# A minibinder against a Streptomyces FG-GAP repeat protein

A phenylalanine on a loop marks this site on the target, an FG-GAP repeat protein from Streptomyces. Several side chains of the starting 67-residue minibinder gathered around it.

Target sequence: MSGDYNADGKDDVAVLYNGGTSADGKFVSSLYTFASNGTAFSNPRKTWTSSGSFNWNATKPTSADYNGDGKDDVAVLYNRGTSADGTHQSALFTFASDGTDFAAPREVWTSTGSFSWAASQPVSGDFTKDGKGDIGVLYRSGTSADGRRLDSLFTFVSTGTDVKAPVKQWTGSVI

Starting binder: MLRSKNYRTKDGNPALIIYDEDDPTDELIIILDKKTGKPSVLGFSESFKNKVKVNMPIPDGESVDLQ

Folding the sequences together gives this model.
């Protein structure tokens, strides 16, 4: 991801790192941030690491300023797997920046119907122009009668601390 | 553990090589566009894609020399 995580007006780099499995069998994920000064990047800083199990293989990250505080944050679309009724489940987590580190992830949404993580590509932007970043998901929704790939755009509008239920804004053939 | 090193392109754009100290062939190369201030991926080894995730654009096919 890229974003201005420390509010210095320069976009920084964050990576989501696979820390493997801890001795007690938990999946370890970490965020590392590389701050830009416009001419160079900082040494890596581990700006978050999971305290419970957080499976790196189940993650798709994106970035924007979701709480509108002038510091970009991290969001992760997380694969919850398949429920007993065969539906695919997903969740959204947000990691608020304090200008130095990221806070513990907040679960801001979980799917109530089927929402396939595998079919999803998260993006971020201020789609509502309210000064808070929102989350979009480009979703592979199926195939048209003439065999063309169909995609849908879902939007999760930020309220500052949470997101609203997703709204399907568009369905069409984009590829 | 992740490590990094700063470089510059021939055109003067800042560049960052992110690598794994345990396997230096695992690398991710970031370029900072000096005009826009936007980072993008210049290179990403396939094996390192199993260790790190980024979500940012890759420049259209350009090859740049590092200094």
């Amino acid at each position: 991801m890229s974003g201005d995580y420390n509010a210095d007006g320069k976009d920084d780099v964050a990576v989501l790192y696979n820390g493997g499995t801890s001795a007690d069998g938990k999946f370890v994920s970490s965020l590392y941030t590389f701050a830009s000064n416009g001419t160079a990047f900082s040494n890596p800083r581990k700006t978050w690491t999971s305290s419970g199990s957080f499976n790196w293989n189940a993650t798709k990250p994106t970035s924007a300023d979701y709480n509108g505080d002038g510091k970009d944050d991290v969001a992760v679309l997380y694969n919850r797997g398949t429920s007993a009724d065969g539906t695919h489940q997903s969740a959204l987590f947000t990691f608020a920046s304090d200008g130095t580190d990221f806070a513990a992830p907040r679960e801001v949404w979980t799917s109530t119907g089927s929402f396939s993580w595998a079919a999803s590509q998260p993006v971020s932007g201020d789609f509502t122009k309210d000064g808070k970043g929102d989350i979009g998901v480009l979703y592979r929704s199926g195939t048209s009668a003439d065999g063309r790939r169909l995609d849908s755009l879902f939007t999760f509008v930020s309220t500052g601390t949470d997101v609203k239920a997703p709204v399907k804004q568009w369905t069409g053939s984009v590829i | 553990m992740l490590r990094s090193k700063n470089y510059r392109t021939k055109d003067g754009n800042p560049a960052l090589i992110i690598y794994d100290e345990d396997d230096p062939t695992d690398e991710l190369i970031i370029i900072l566009d000096k005009k826009t201030g936007k980072p993008s991926v210049l290179g990403f080894s396939e094996s390192f894609k199993n260790k790190v995730k980024v979500n940012m654009p890759i420049p259209d096919g350009e090859s740049v020399d590092l200094q």

The binder's strands covered that phenylalanine, target F41, along with target F34 and V13, while a binder loop ran beside target L16 and reached W56 and P61. All structures and binding outcomes here were computed, not measured. Each step began from the best design so far and was compared with it.

Step 1. The binder mutations were L to E at position 2 and M to L at position 56, and predicted binding weakened greatly. Binder L2 had rested against target Y17 and Y32, whereas glutamate offered only a hydrogen bond to Y17. Leucine at 56 still met target M1 and S2 but no longer V13. Lost nonpolar contact at either position may explain the decline.

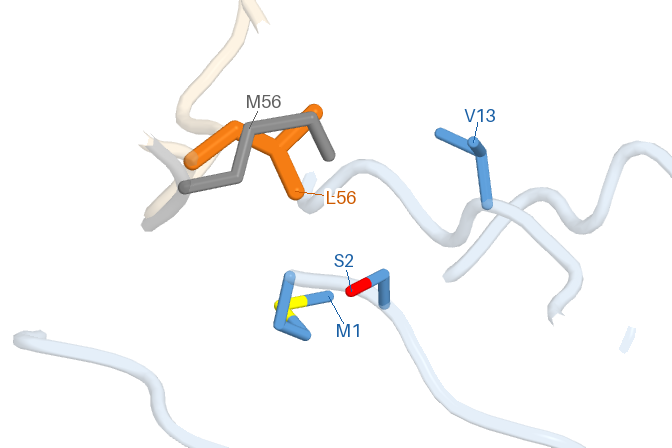
M to L at binder position 56, with the old side chain gray, the new one orange and target M1, S2 and V13 blue. Here and below, any dashes link polar atoms that lie close in one sampled model; the discussion ignores those that don't recur across predictions.

Step 2. With I to Q at position 18, L to A at position 32 and K to E at position 38, modelled binding was severely impaired. No reliable pose emerged. Binder I18 had covered target F34, binder L32 had met target G38 and F41, and binder K38 had formed a salt bridge with target D11. Reduced aromatic cover and charge repulsion were both plausible costs.

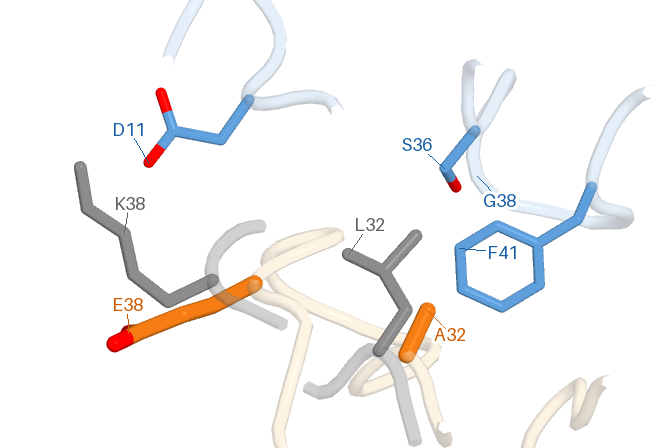
L to A at position 32 and K to E at position 38, with target D11, S36, G38 and F41.

Step 3. The variant with L to F at positions 16 and 32 was predicted to bind worse. Both rings reached target V13 and kept contact with F41, but elsewhere binder K38 lost its salt bridge and binder P14 left target T39. The added bulk may have displaced neighbouring parts of the interface.

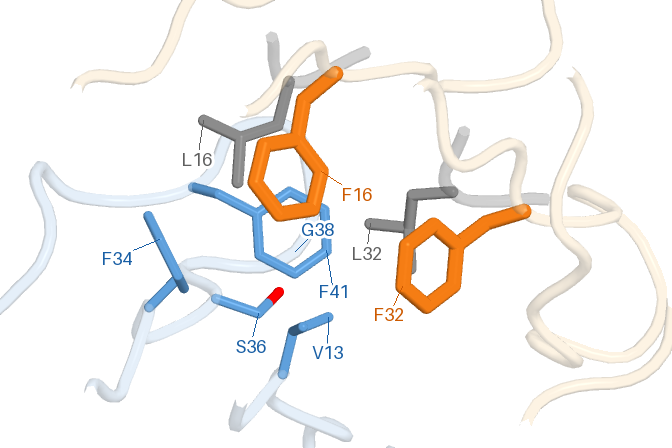
L to F at positions 16 and 32, with target V13, F34 and F41.

Step 4. After L to G at position 32 and K to W at position 51, computed affinity fell sharply. The binder could not be placed with confidence. Glycine removed a side chain that had touched target F41, while binder K51 had bonded to target N18 through the backbone, leaving tryptophan's role unclear.

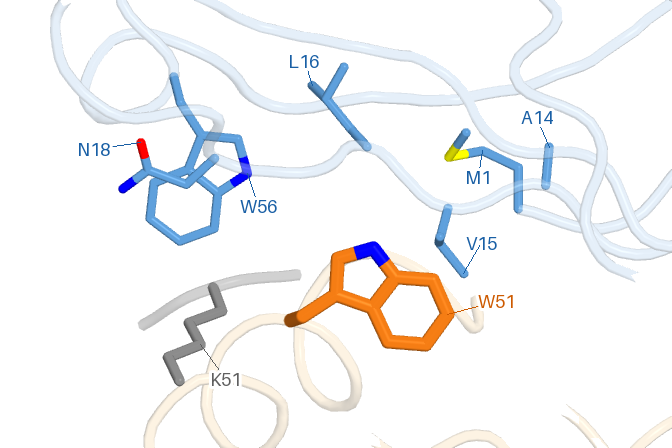
K to W at position 51, laid onto the earlier design's pose, with target L16, N18 and W56.

Step 5. Here G to I at position 37 and V to D at position 54 greatly lowered predicted binding. The original residues had only grazed the target, position 37 at D11 and position 54 at M1, A14 and V15. The variant had no dependable pose, and such light contacts did not explain the loss.

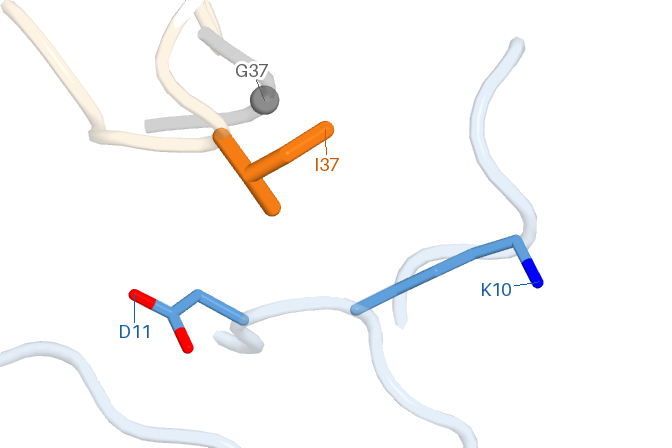
G to I at position 37, with target K10 and D11.

Step 6. When D to N at position 20 and K to W at position 51 were set against the best design so far, the prediction strongly favored the existing design. Position 20 lost a glancing contact with target Y17, and tryptophan kept the backbone bond to target N18. These small differences left the result unexplained.

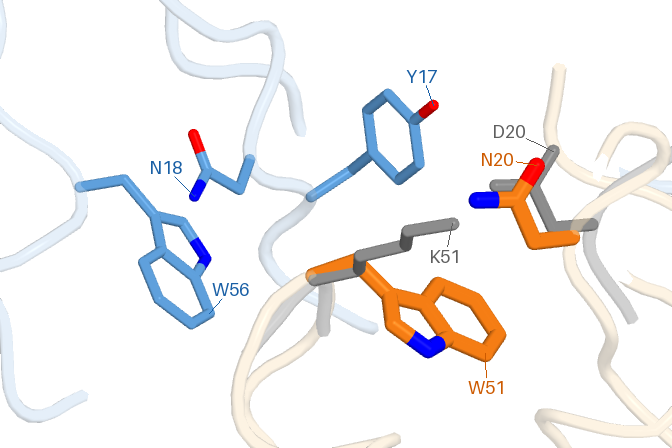
K to W at position 51 and D to N at position 20, with target Y17, N18 and W56.

Step 7. The mutations were S to D at position 4 and K to A at position 53, and expected binding was much weaker. Aspartate kept contact with target F34 and added P44. Alanine retained the backbone bond to target L16 and contact with W56 and P61, but lost lysine's hydrogen bonds to the target's W56 and T59 backbones and T59 side chain. This suggested a role for the lysine's amino group.

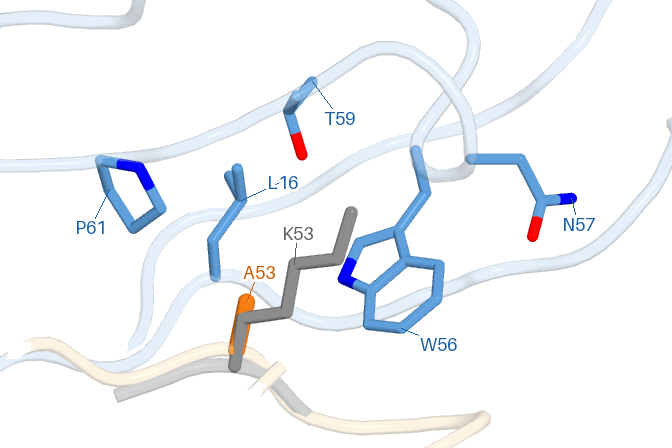
K to A at position 53, with target L16, W56, T59 and P61.

Step 8. With L to F at position 28, K to E at position 51 and V to Y at position 54, computed binding was badly impaired. Binder L28 and V54 had both brushed target V15. Aromatic rings may have been too large there, although the pose was too uncertain to show it.

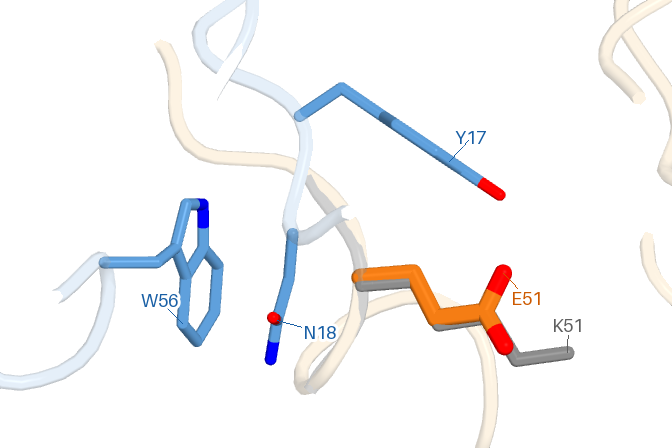
K to E at position 51, with target Y17, N18 and W56.

Step 9. The variant with L to Y at position 16, L to I at position 28 and K to A at position 38 was predicted to bind far worse. Tyrosine stayed on target F41 but left F34, isoleucine made no lasting contact, and alanine gave up the salt bridge to target D11. A new contact between binder I30 and target F41 apparently did not compensate, and the starting design remained the best so far.

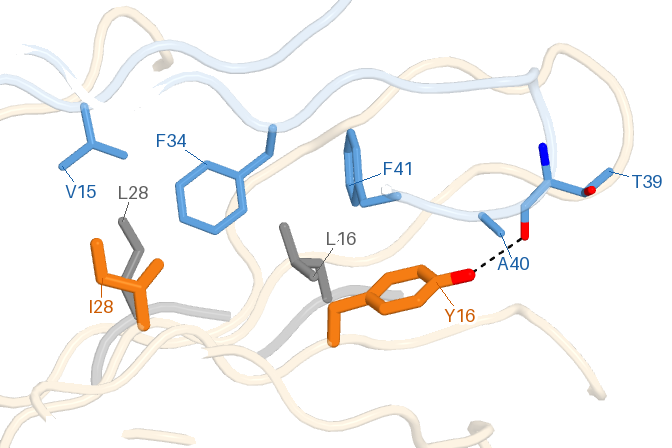
L to Y at position 16 and L to I at position 28, with target V15, F34 and F41.

Step 10. After L to Q at position 32, P to V at position 39 and V to H at position 54, predicted affinity improved. Glutamine preserved leucine's contact with target F41 and added hydrogen bonds to target S36 and the D11 backbone, so its amide seemed suited to the polar rim beside the ring. Valine kept proline's contacts with target S2 and V13 but not D11, and histidine only skimmed target M1 and P61. Binder N55 exchanged a bond to the target's P122 backbone for one to T62. No mutation could be credited alone, and all three were carried forward.

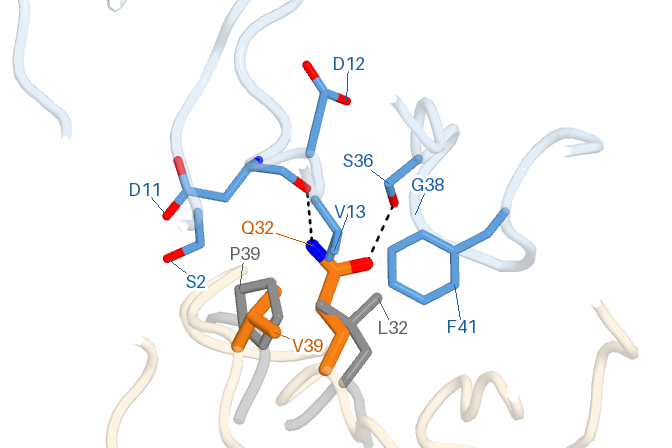
L to Q at position 32 and P to V at position 39, with target S2, D11, V13, S36 and F41.

Step 11. Here R to E at position 3 and K to E at position 53 sharply lowered modelled binding. Position 3 remained in faint contact with target P44. Glutamate at 53 lost the hydrogen bonds to target W56 and T59, as alanine had, and binder N55 left target T62. A carboxylate cannot donate hydrogen bonds to backbone carbonyls, which probably contributed.

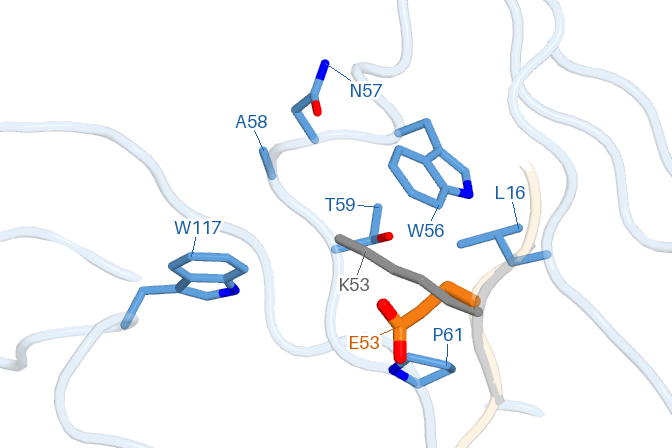
K to E at position 53, with target L16, W56, T59 and P61.

Step 12. For S to Y at position 4, V to M at position 39 and V to R at position 52, the predicted advantage lay heavily with the best design so far. The smaller originals had fitted against the target at F34, at S2 and V13, and at V15, respectively. Crowding was a possible cause, but no trustworthy pose was available to confirm it.

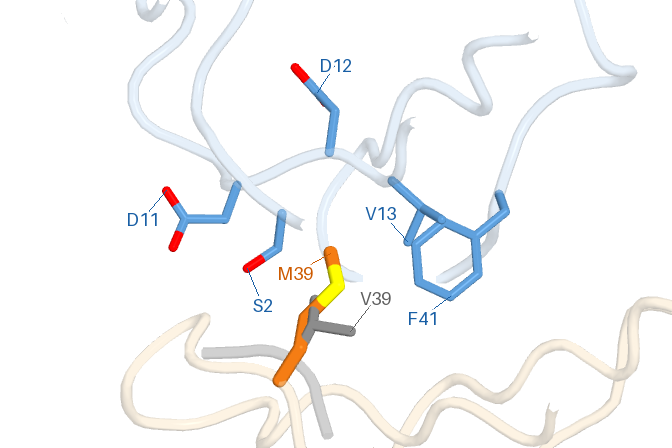
V to M at position 39, with target S2, D11 and V13.

Step 13. The mutations were N to Y at positions 6 and 50 and K to M at position 53, and computed binding weakened greatly. The pose was unresolved. Binder N6 had bonded to the backbone of target F41, and the backbone of binder N50 to target N18. Methionine approaches lysine in length but lacks its amino group, one of several possible costs.

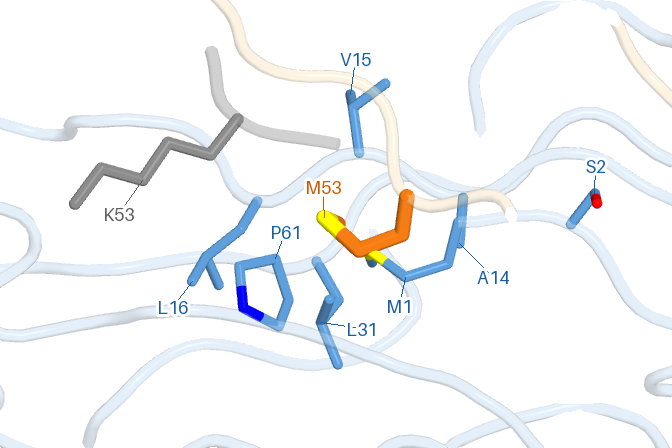
K to M at position 53, laid onto the earlier design's pose, with target V15, L16 and P61.

Step 14. With L to W at position 2, N to A at position 6 and K to L at position 53, expected binding was severely impaired. No convincing placement was found. The mutations enlarged the residue facing target Y17 and Y32 and removed hydrogen-bond donors near target F41 and T59, any of which could have mattered.

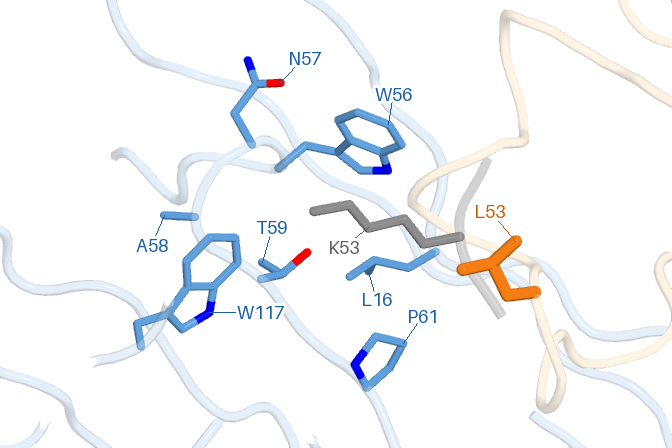
K to L at position 53, laid onto the earlier design's pose, with target W56, T59 and P61.

Step 15. The variant with L to Y at position 28 and V to E at position 39 was predicted to bind much worse. Tyrosine lost leucine's slight contact with target V15. Glutamate kept valine's contacts and bonded to target S2, but placed a negative charge near target D11. That repulsion may have outweighed the gains, which included a bond from binder D20 to target Y17.

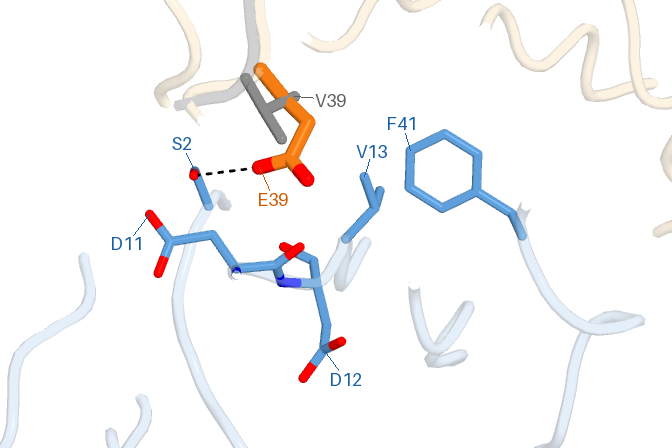
V to E at position 39, with target S2, D11 and V13.

Step 16. After R to T at position 8 and L to Y at position 16, modelled affinity dropped steeply. Position 8 lost its light touch on target T39. Tyrosine bonded to target S36 and lay against A40 and F41 but again left F34, while binder N6 and Q32 lost their packing against target F41. The ring seemed to disturb this cluster.

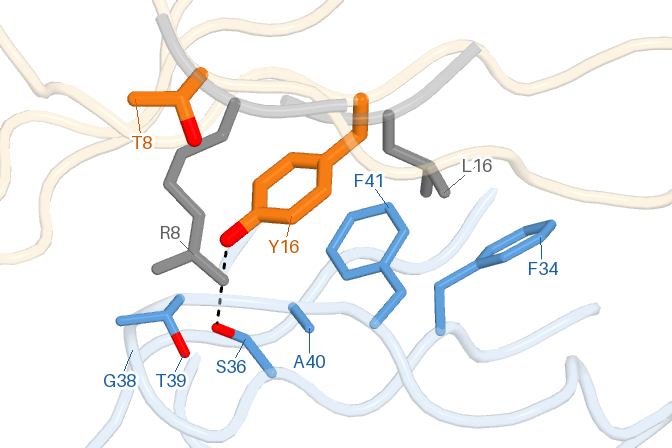
L to Y at position 16 and R to T at position 8, with target F34, S36, T39 and F41.

Step 17. Here L to T at position 2, I to V at position 18 and V to I at position 52 greatly lowered predicted binding. The originals had covered the target at Y17 and Y32, at F34, and at V15, respectively. Shortening positions 2 and 18 may have loosened the fit against the aromatic rings, though the variant's pose remained uncertain.

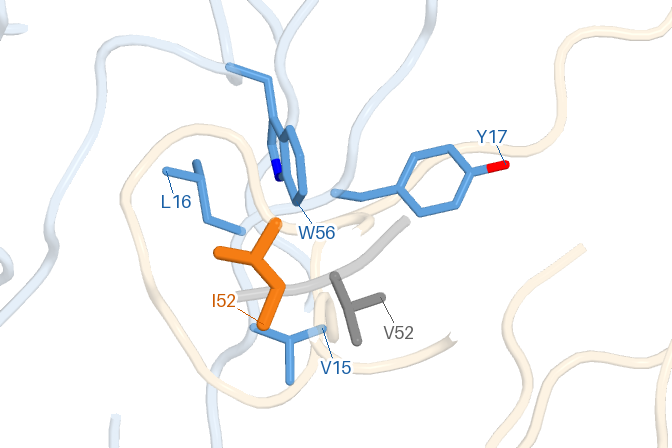
V to I at position 52, laid onto the earlier design's pose, with target V15, L16, Y17 and W56.

Step 18. When D to E at position 20 and I to V at position 31 were set against the best design so far, the prediction favored the variant. Binder D20 had made no stable contact, whereas the longer glutamate lay against target Y17 and hydrogen-bonded to it. Position 31 had no lasting contact in either form. Binder I30 gained packing against target F41 as binder N6 lost it. Glutamate's reach was a plausible explanation, but an indirect effect of valine could not be excluded. Both mutations were kept.

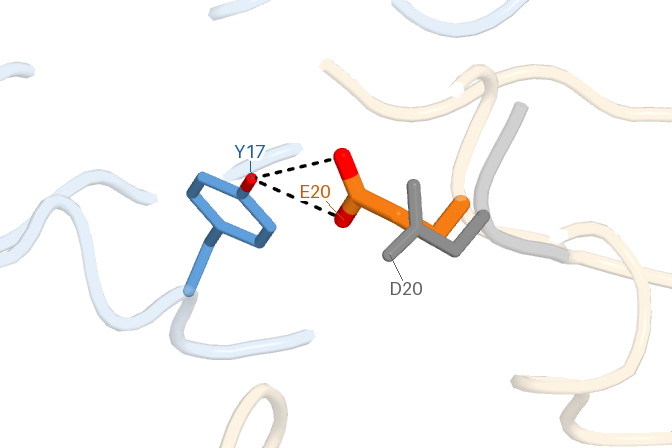
D to E at position 20, with target Y17.

The best design overall came from step 18 and differed from the start by binder E20, V31, Q32, V39 and H54. Its interface was confidently modelled, and it was predicted to bind better than the starting design.

Final binder: MLRSKNYRTKDGNPALIIYEEDDPTDELIIVQDKKTGKVSVLGFSESFKNKVKHNMPIPDGESVDLQ

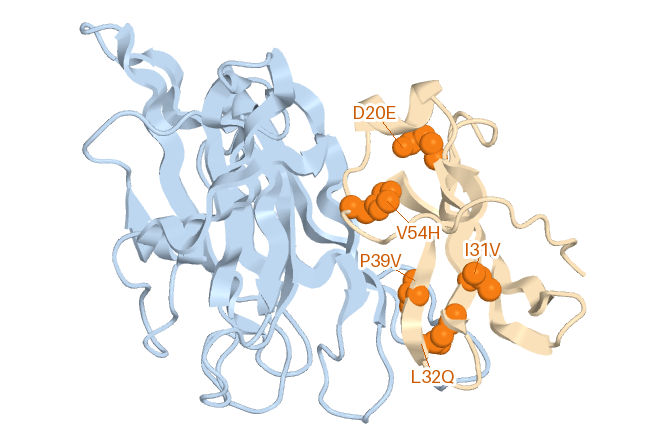
The final complex, with the target pale blue, the binder pale orange and side chains that differ from the start as orange spheres.

Because mutations always came in groups, the preferences of single positions remain inferences. The predictions favored medium-sized aliphatic side chains on the target's nonpolar surface: binder L2 on target Y17 and Y32, binder L16 and I18 on target F34, binder L16 and I30 on target F41, binder V39 and M56 on target V13, and binder V52 on target V15.

Around that surface they favored polar side chains that could reach a partner: binder K53 to target W56 and T59, binder N6 to the target F41 backbone, binder Q32 to target S36 and D11, binder K38 to target D11, and binder E20 to target Y17. They disfavored designs that replaced the lysine at 53, put aromatic rings at 16 or 28, cut position 32 down to alanine or glycine, or placed an acid at 38 or 39 near target D11.